# Engineering an antibody Fv against a PPC domain-containing protein

The target, a PPC domain-containing protein from Actinomycetes: MIVFEVLSGELVDGLSRQAAEAGITDAAIVSLIGAADSFTVSTMPEGDALKDNITKYDLPGEMTGTGEIRNGLVHLHVVMGVEGDRAIAGHLHESVIGTHFARAYAIPTA

The starting antibody Fv: VH: EVQLVESGGSVVQPGRALRLSCAASGITAYRYPTYWVRQAPGKGLEWLGVIKAFSDPTYYADSVKGRFTISRDNSKNTLYLQMNSLRIEDTAVYYCAKDGVRIEGTDTAEFVWGQGTTVTVSS VL: QSVLTQPRSVSGSPGQSVTISCTGTSSDVEDLNYVSWYQQHPGKAPKFMIYDVSKRASGVPDRFSGSKSGNTASLIISGLQAEDEADYYCSSYTKKNQEVFGGGTQLTVL

Residues are numbered sequentially along each chain. All structures and binding outcomes described here come from computation, not experiment.

The site spans several target strands, a helix and nearby loops. CDR-H3 forms backbone hydrogen bonds with target I54 and K56. CDR-H1 meets the target's acidic E10, D13 and E94, while CDR-H2 reaches its H91 and H93. The light chain rests on the target loop carrying P45, L50 and K51.

Each candidate is built on the current lead, initially the starting design, and compared with it. Replacements carry forward only when a candidate takes the lead.

## The histidines and the acidic patch

Heavy-chain P33L/F54N comes out behind in the prediction. In the lead, P33 lies against target I54, and F54 against target H91 and H93. The candidate cannot be placed reliably, so lost ring packing and an altered loop shape are only possible explanations.

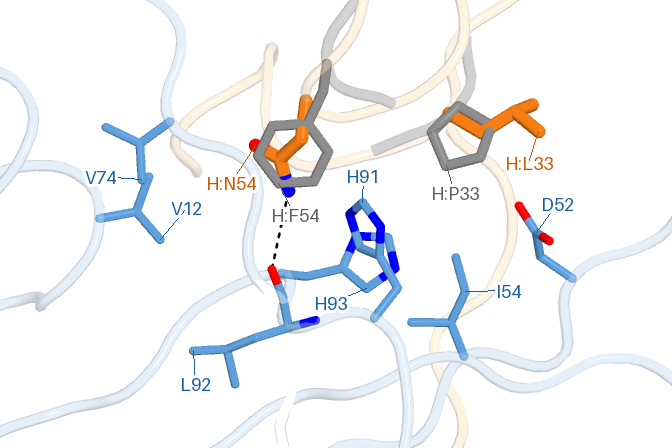
Heavy-chain P33L/F54N, with old side chains in gray, new ones in orange and target residues, including I54, H91 and H93, in blue. Each close-up shows one of several predicted models, with close polar atoms joined by dashes; only those that persist from model to model count as bonds in the text.

Heavy-chain F54M with light-chain E30W leaves predicted binding about the same. Methionine keeps target H91 and exchanges H93 for V12, while the tryptophan only grazes target G47. A flexible nonpolar side chain can apparently stand in for the ring.

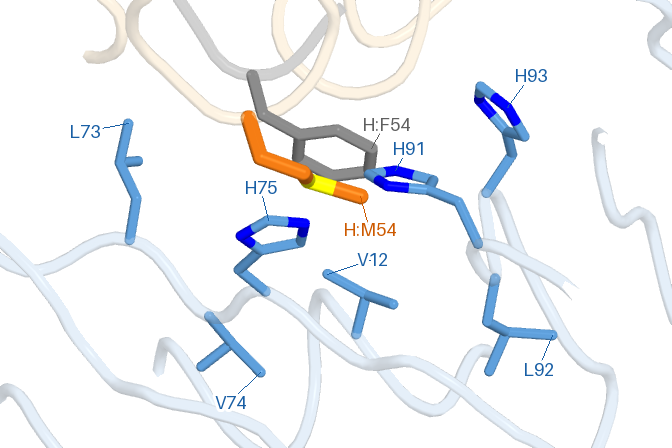
Heavy-chain F54M with target V12, H91 and H93.

Heavy-chain F54Y with light-chain Y34F is computed to be neutral. The new tyrosine shifts to target V74 and H75, and the phenylalanine adds target D48 to P45 and K51. Losses elsewhere, including the salt bridge from heavy-chain R31 to target E94, may offset the gains.

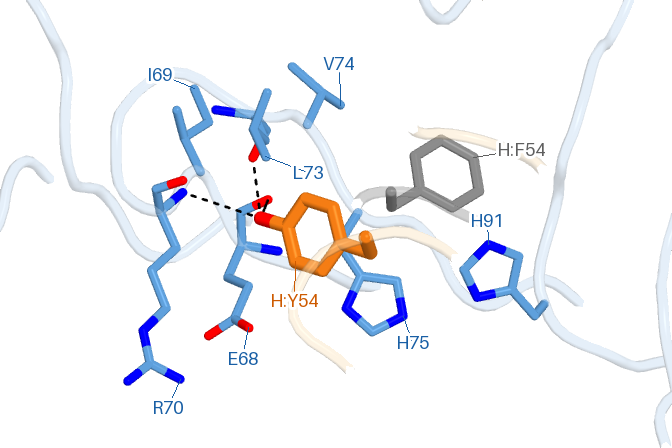
Heavy-chain F54Y with target V74, H75 and H91.

With heavy-chain R31P/Y32S, predicted binding is much weaker. In the lead, R31 forms salt bridges with the acidic patch and a backbone hydrogen bond to target H93, and Y32 hydrogen-bonds to target E94. No dependable bound structure emerges for the candidate. Proline constrains the backbone and lacks an amide hydrogen, while serine lacks tyrosine's reach, so either could be responsible.

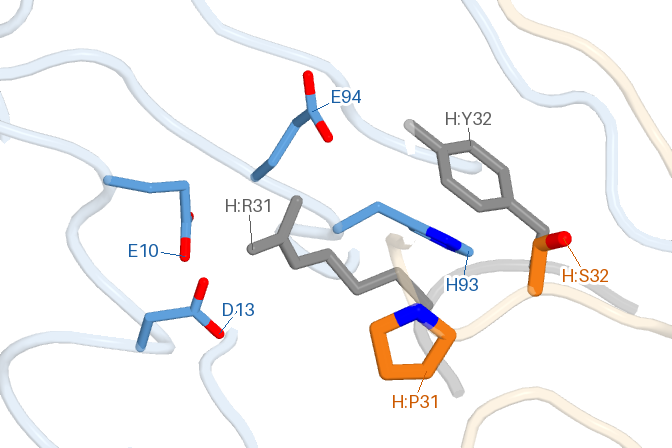
Heavy-chain R31P/Y32S overlaid on the earlier design's pose, with target E10, D13, H93 and E94.

## The loop around target K51

Light-chain Y34Q/Y93G performs on a par with the lead in silico. Both tyrosines' contacts with target K51 disappear, though the glutamine still touches target P45. A new salt bridge from light-chain E99 to that lysine may compensate.

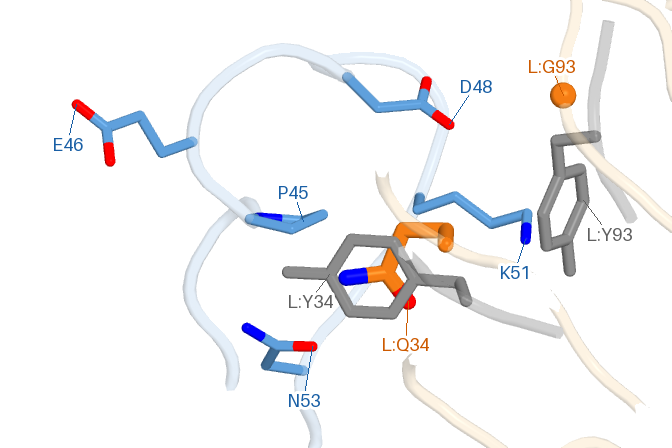
Light-chain Y34Q/Y93G with target P45, D48 and K51.

Light-chain D52S makes little predicted difference. The aspartate only brushes target K51 and the serine has no lasting contact, suggesting that this nearby charge contributes little.

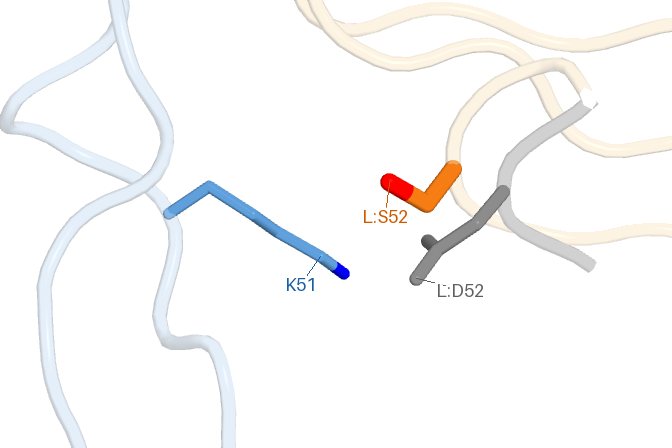
Light-chain D52S with target K51.

## The target strands and their flanks

Heavy-chain F54I/G100M comes out far ahead in the prediction and becomes the current lead. Isoleucine keeps target H91 and trades H93 for V74 and H75, a surface its branched, nonpolar shape may suit. Methionine, like the glycine before it, hardly reaches target I54. Heavy-chain T28 and Y30 also gain hydrogen bonds to target D13 and S16, respectively, hinting at a wider adjustment. Neither replacement can be credited alone.

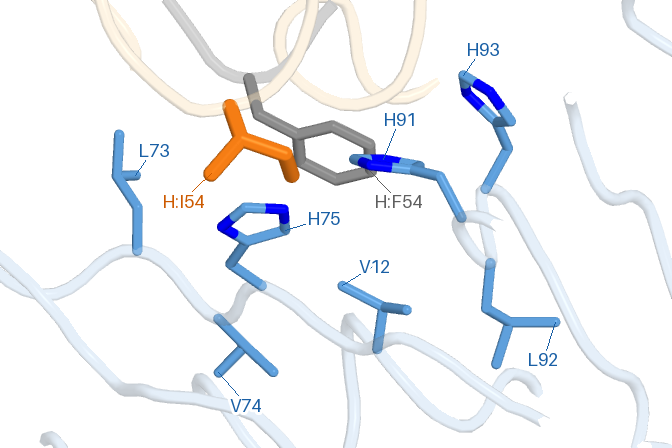
Heavy-chain F54I with target V74, H75 and H91.

Heavy-chain R102K with light-chain Y93P is expected to hurt. Lysine preserves the backbone bonds to target I54 and K56, and exchanges packing against T55 for a hydrogen bond to N53. Proline gives up the tyrosine's contact with target K51. Either packing loss, or a constrained CDR-L3, could explain the decline.

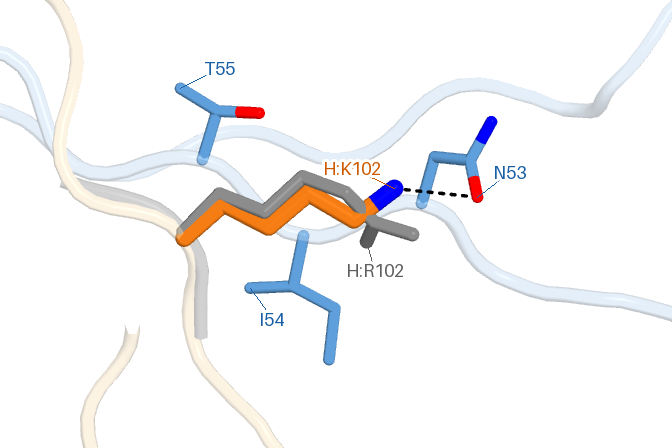
Heavy-chain R102K with target N53, I54 and T55.

Heavy-chain Y30K with light-chain Y93F comes out level in the prediction. Phenylalanine stays against target K51, so the hydroxyl seems dispensable. Lysine largely loses Y30's packing against target V12 and L73, along with its hydrogen bond to S16. The contacts do not explain why this is tolerated.

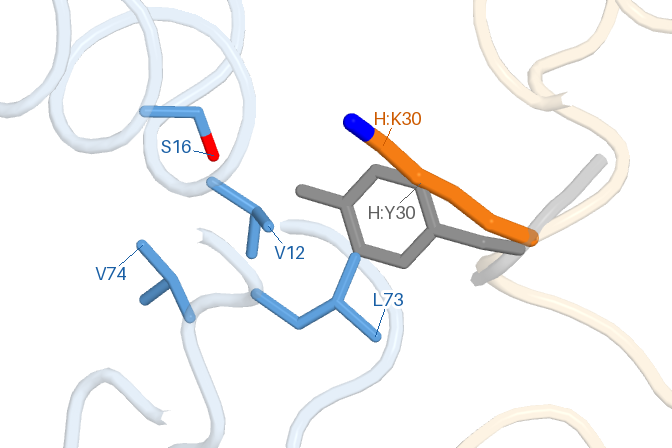
Heavy-chain Y30K with target V12, S16 and L73.

For heavy-chain I103Q with light-chain N97H, predicted binding is essentially unchanged. Glutamine turns a marginal contact with target D58 into a hydrogen bond, and histidine rests on target L50 as asparagine does. The new bond may do little more than replace bonds to water.

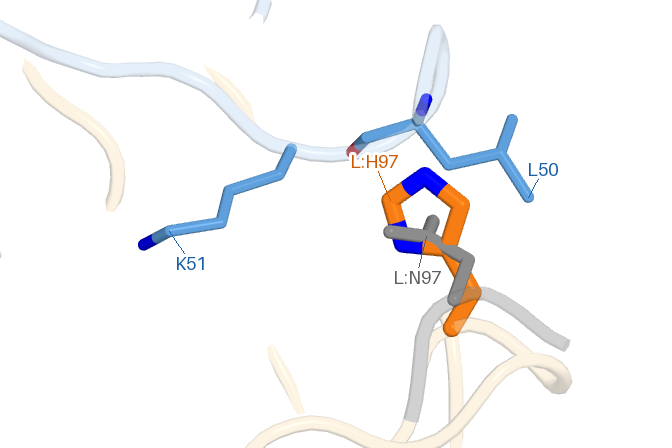
Light-chain N97H with target L50 and K51.

Heavy-chain T106G with light-chain Y93S underperforms by a wide margin in silico. Serine still touches target K51 and hydrogen-bonds to D48. That lysine loses contact with light-chain Y34 but gains a salt bridge to light-chain E99. Neither residue at heavy-chain 106 steadily touches the target, so contacts explain the drop poorly. Glycine might loosen CDR-H3, but its effect is not isolated.

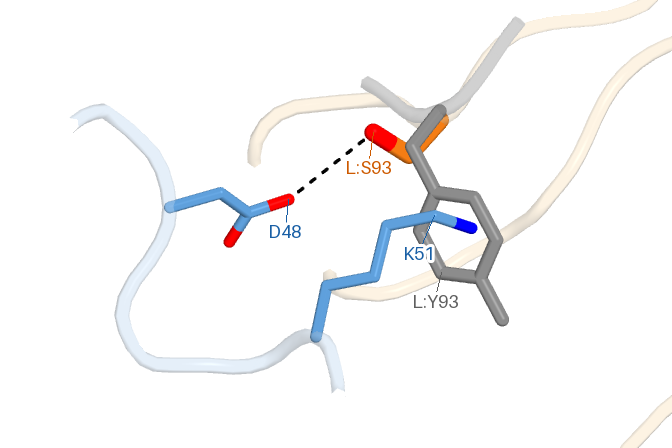
Light-chain Y93S with target D48 and K51.

Heavy-chain M100G/E104N is computed to be unfavorable. Asparagine retains glutamate's backbone bond to target K56 and its packing against Y57, while position 100 remains barely within reach of target I54. With contacts so similar, the cause may lie in loop shape or charge.

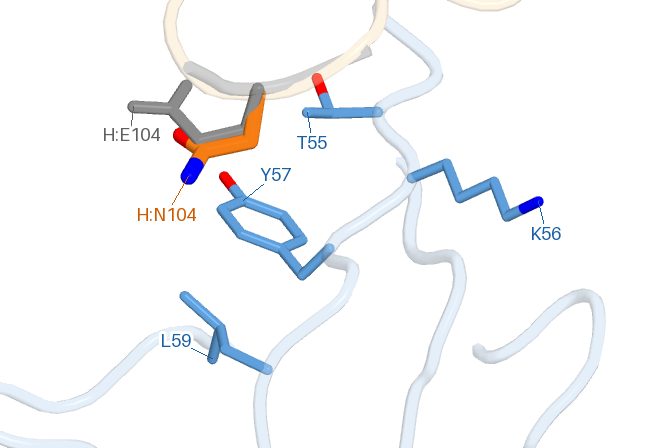
Heavy-chain E104N with target T55, K56 and Y57.

## CDR-H1 and the light-chain edge

Heavy-chain R31S outperforms the current lead in silico and replaces it. Serine gives up the salt bridges to target E10, D13 and E94 but keeps the hydrogen bonding to H93. Heavy-chain Y32 now packs against target E94, and heavy-chain N74 against target L73. The salt bridges are evidently dispensable here, perhaps because desolvating and immobilizing arginine costs more than they return.

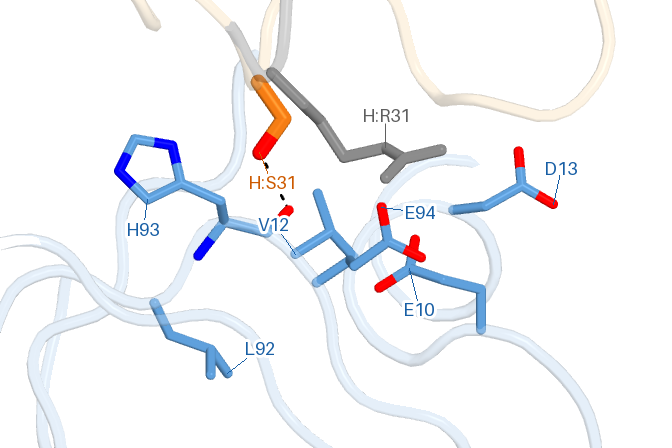
Heavy-chain R31S with target E10, D13, H93 and E94.

Heavy-chain E104N with light-chain N97E is expected neither to help nor to hurt. Contacts with target K56, Y57 and L50 persist, and a backbone bond needs no particular side chain. This tolerance suggests, without proving, that losing methionine causes the setback with heavy-chain M100G/E104N.

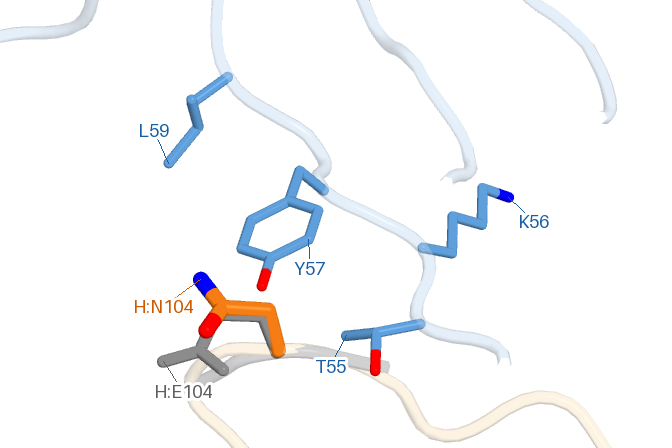
Heavy-chain E104N with target K56, Y57 and L59.

With heavy-chain I27Y and light-chain N97D, predicted binding is stronger, and this candidate takes the lead. Tyrosine loses isoleucine's faint contact with target E94. Aspartate stays against target L50 but sits near the like charge of target D48. Neither change explains the gain directly, though new packing of heavy-chain Y32 against target T40 may contribute.

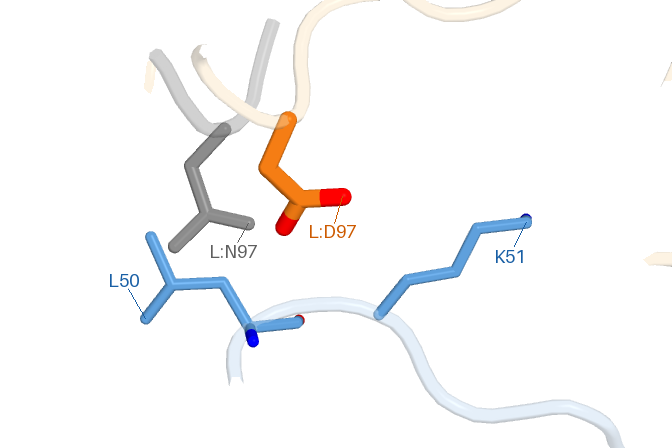
Light-chain N97D with target L50 and K51.

Heavy-chain E110D with light-chain Y34P falls behind in the prediction. Neither acid at position 110 holds a target contact. Proline still meets target K51 but loses the tyrosine's packing against P45 and hydrogen bond to N53. Since earlier candidates tolerate phenylalanine and glutamine here, both touching target P45, that loss or proline's rigidity is a plausible cause.

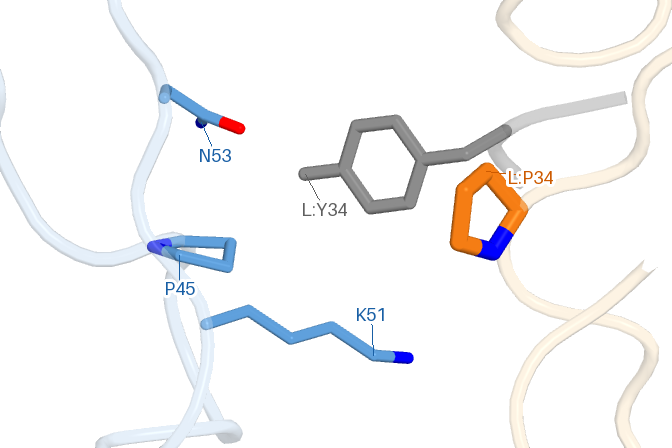
Light-chain Y34P with target P45, K51 and N53.

## The whole interface

The best design carries heavy-chain I27Y/R31S/F54I/G100M and light-chain N97D. It comes out far ahead of the start in the prediction, with a confidently modelled interface.

Its sequence: VH: EVQLVESGGSVVQPGRALRLSCAASGYTAYSYPTYWVRQAPGKGLEWLGVIKAISDPTYYADSVKGRFTISRDNSKNTLYLQMNSLRIEDTAVYYCAKDMVRIEGTDTAEFVWGQGTTVTVSS VL: QSVLTQPRSVSGSPGQSVTISCTGTSSDVEDLNYVSWYQQHPGKAPKFMIYDVSKRASGVPDRFSGSKSGNTASLIISGLQAEDEADYYCSSYTKKDQEVFGGGTQLTVL

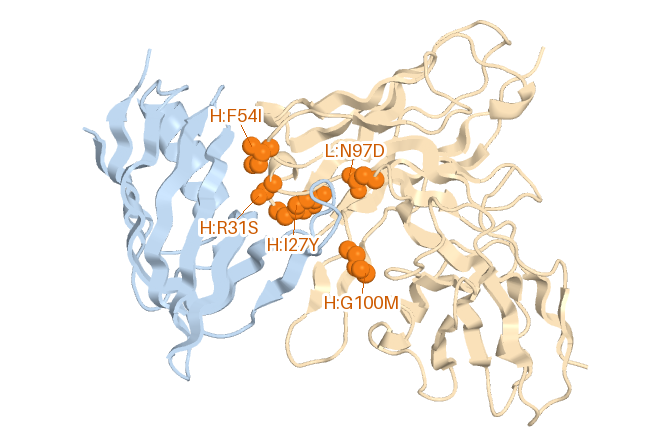
The final complex, with the target in pale blue, the binder in pale orange and side chains that differ from the start as orange spheres.

The predictions favor a binder whose heavy-chain residues 102 and 104 pair through their backbones with target I54 and K56. They favor nonpolar isoleucine at heavy-chain 54, against target H75 and H91, together with methionine at heavy-chain 100. At heavy-chain 31, a small serine bonding to target H93 is preferred to arginine despite the nearby acids, while heavy-chain Y32 spans target T40, I54, H93 and E94.

The light chain covers the target loop more permissively. Its position 34 accepts aromatic or amide side chains that reach target P45, its position 93 accepts either tyrosine or phenylalanine against target K51, and its position 97 accepts several polar residues against target L50. The predictions disfavor candidates that introduce proline into contacting loops, glycine at heavy-chain 100 or 106, or polar asparagine at heavy-chain 54, although each of these cautions rests on paired replacements.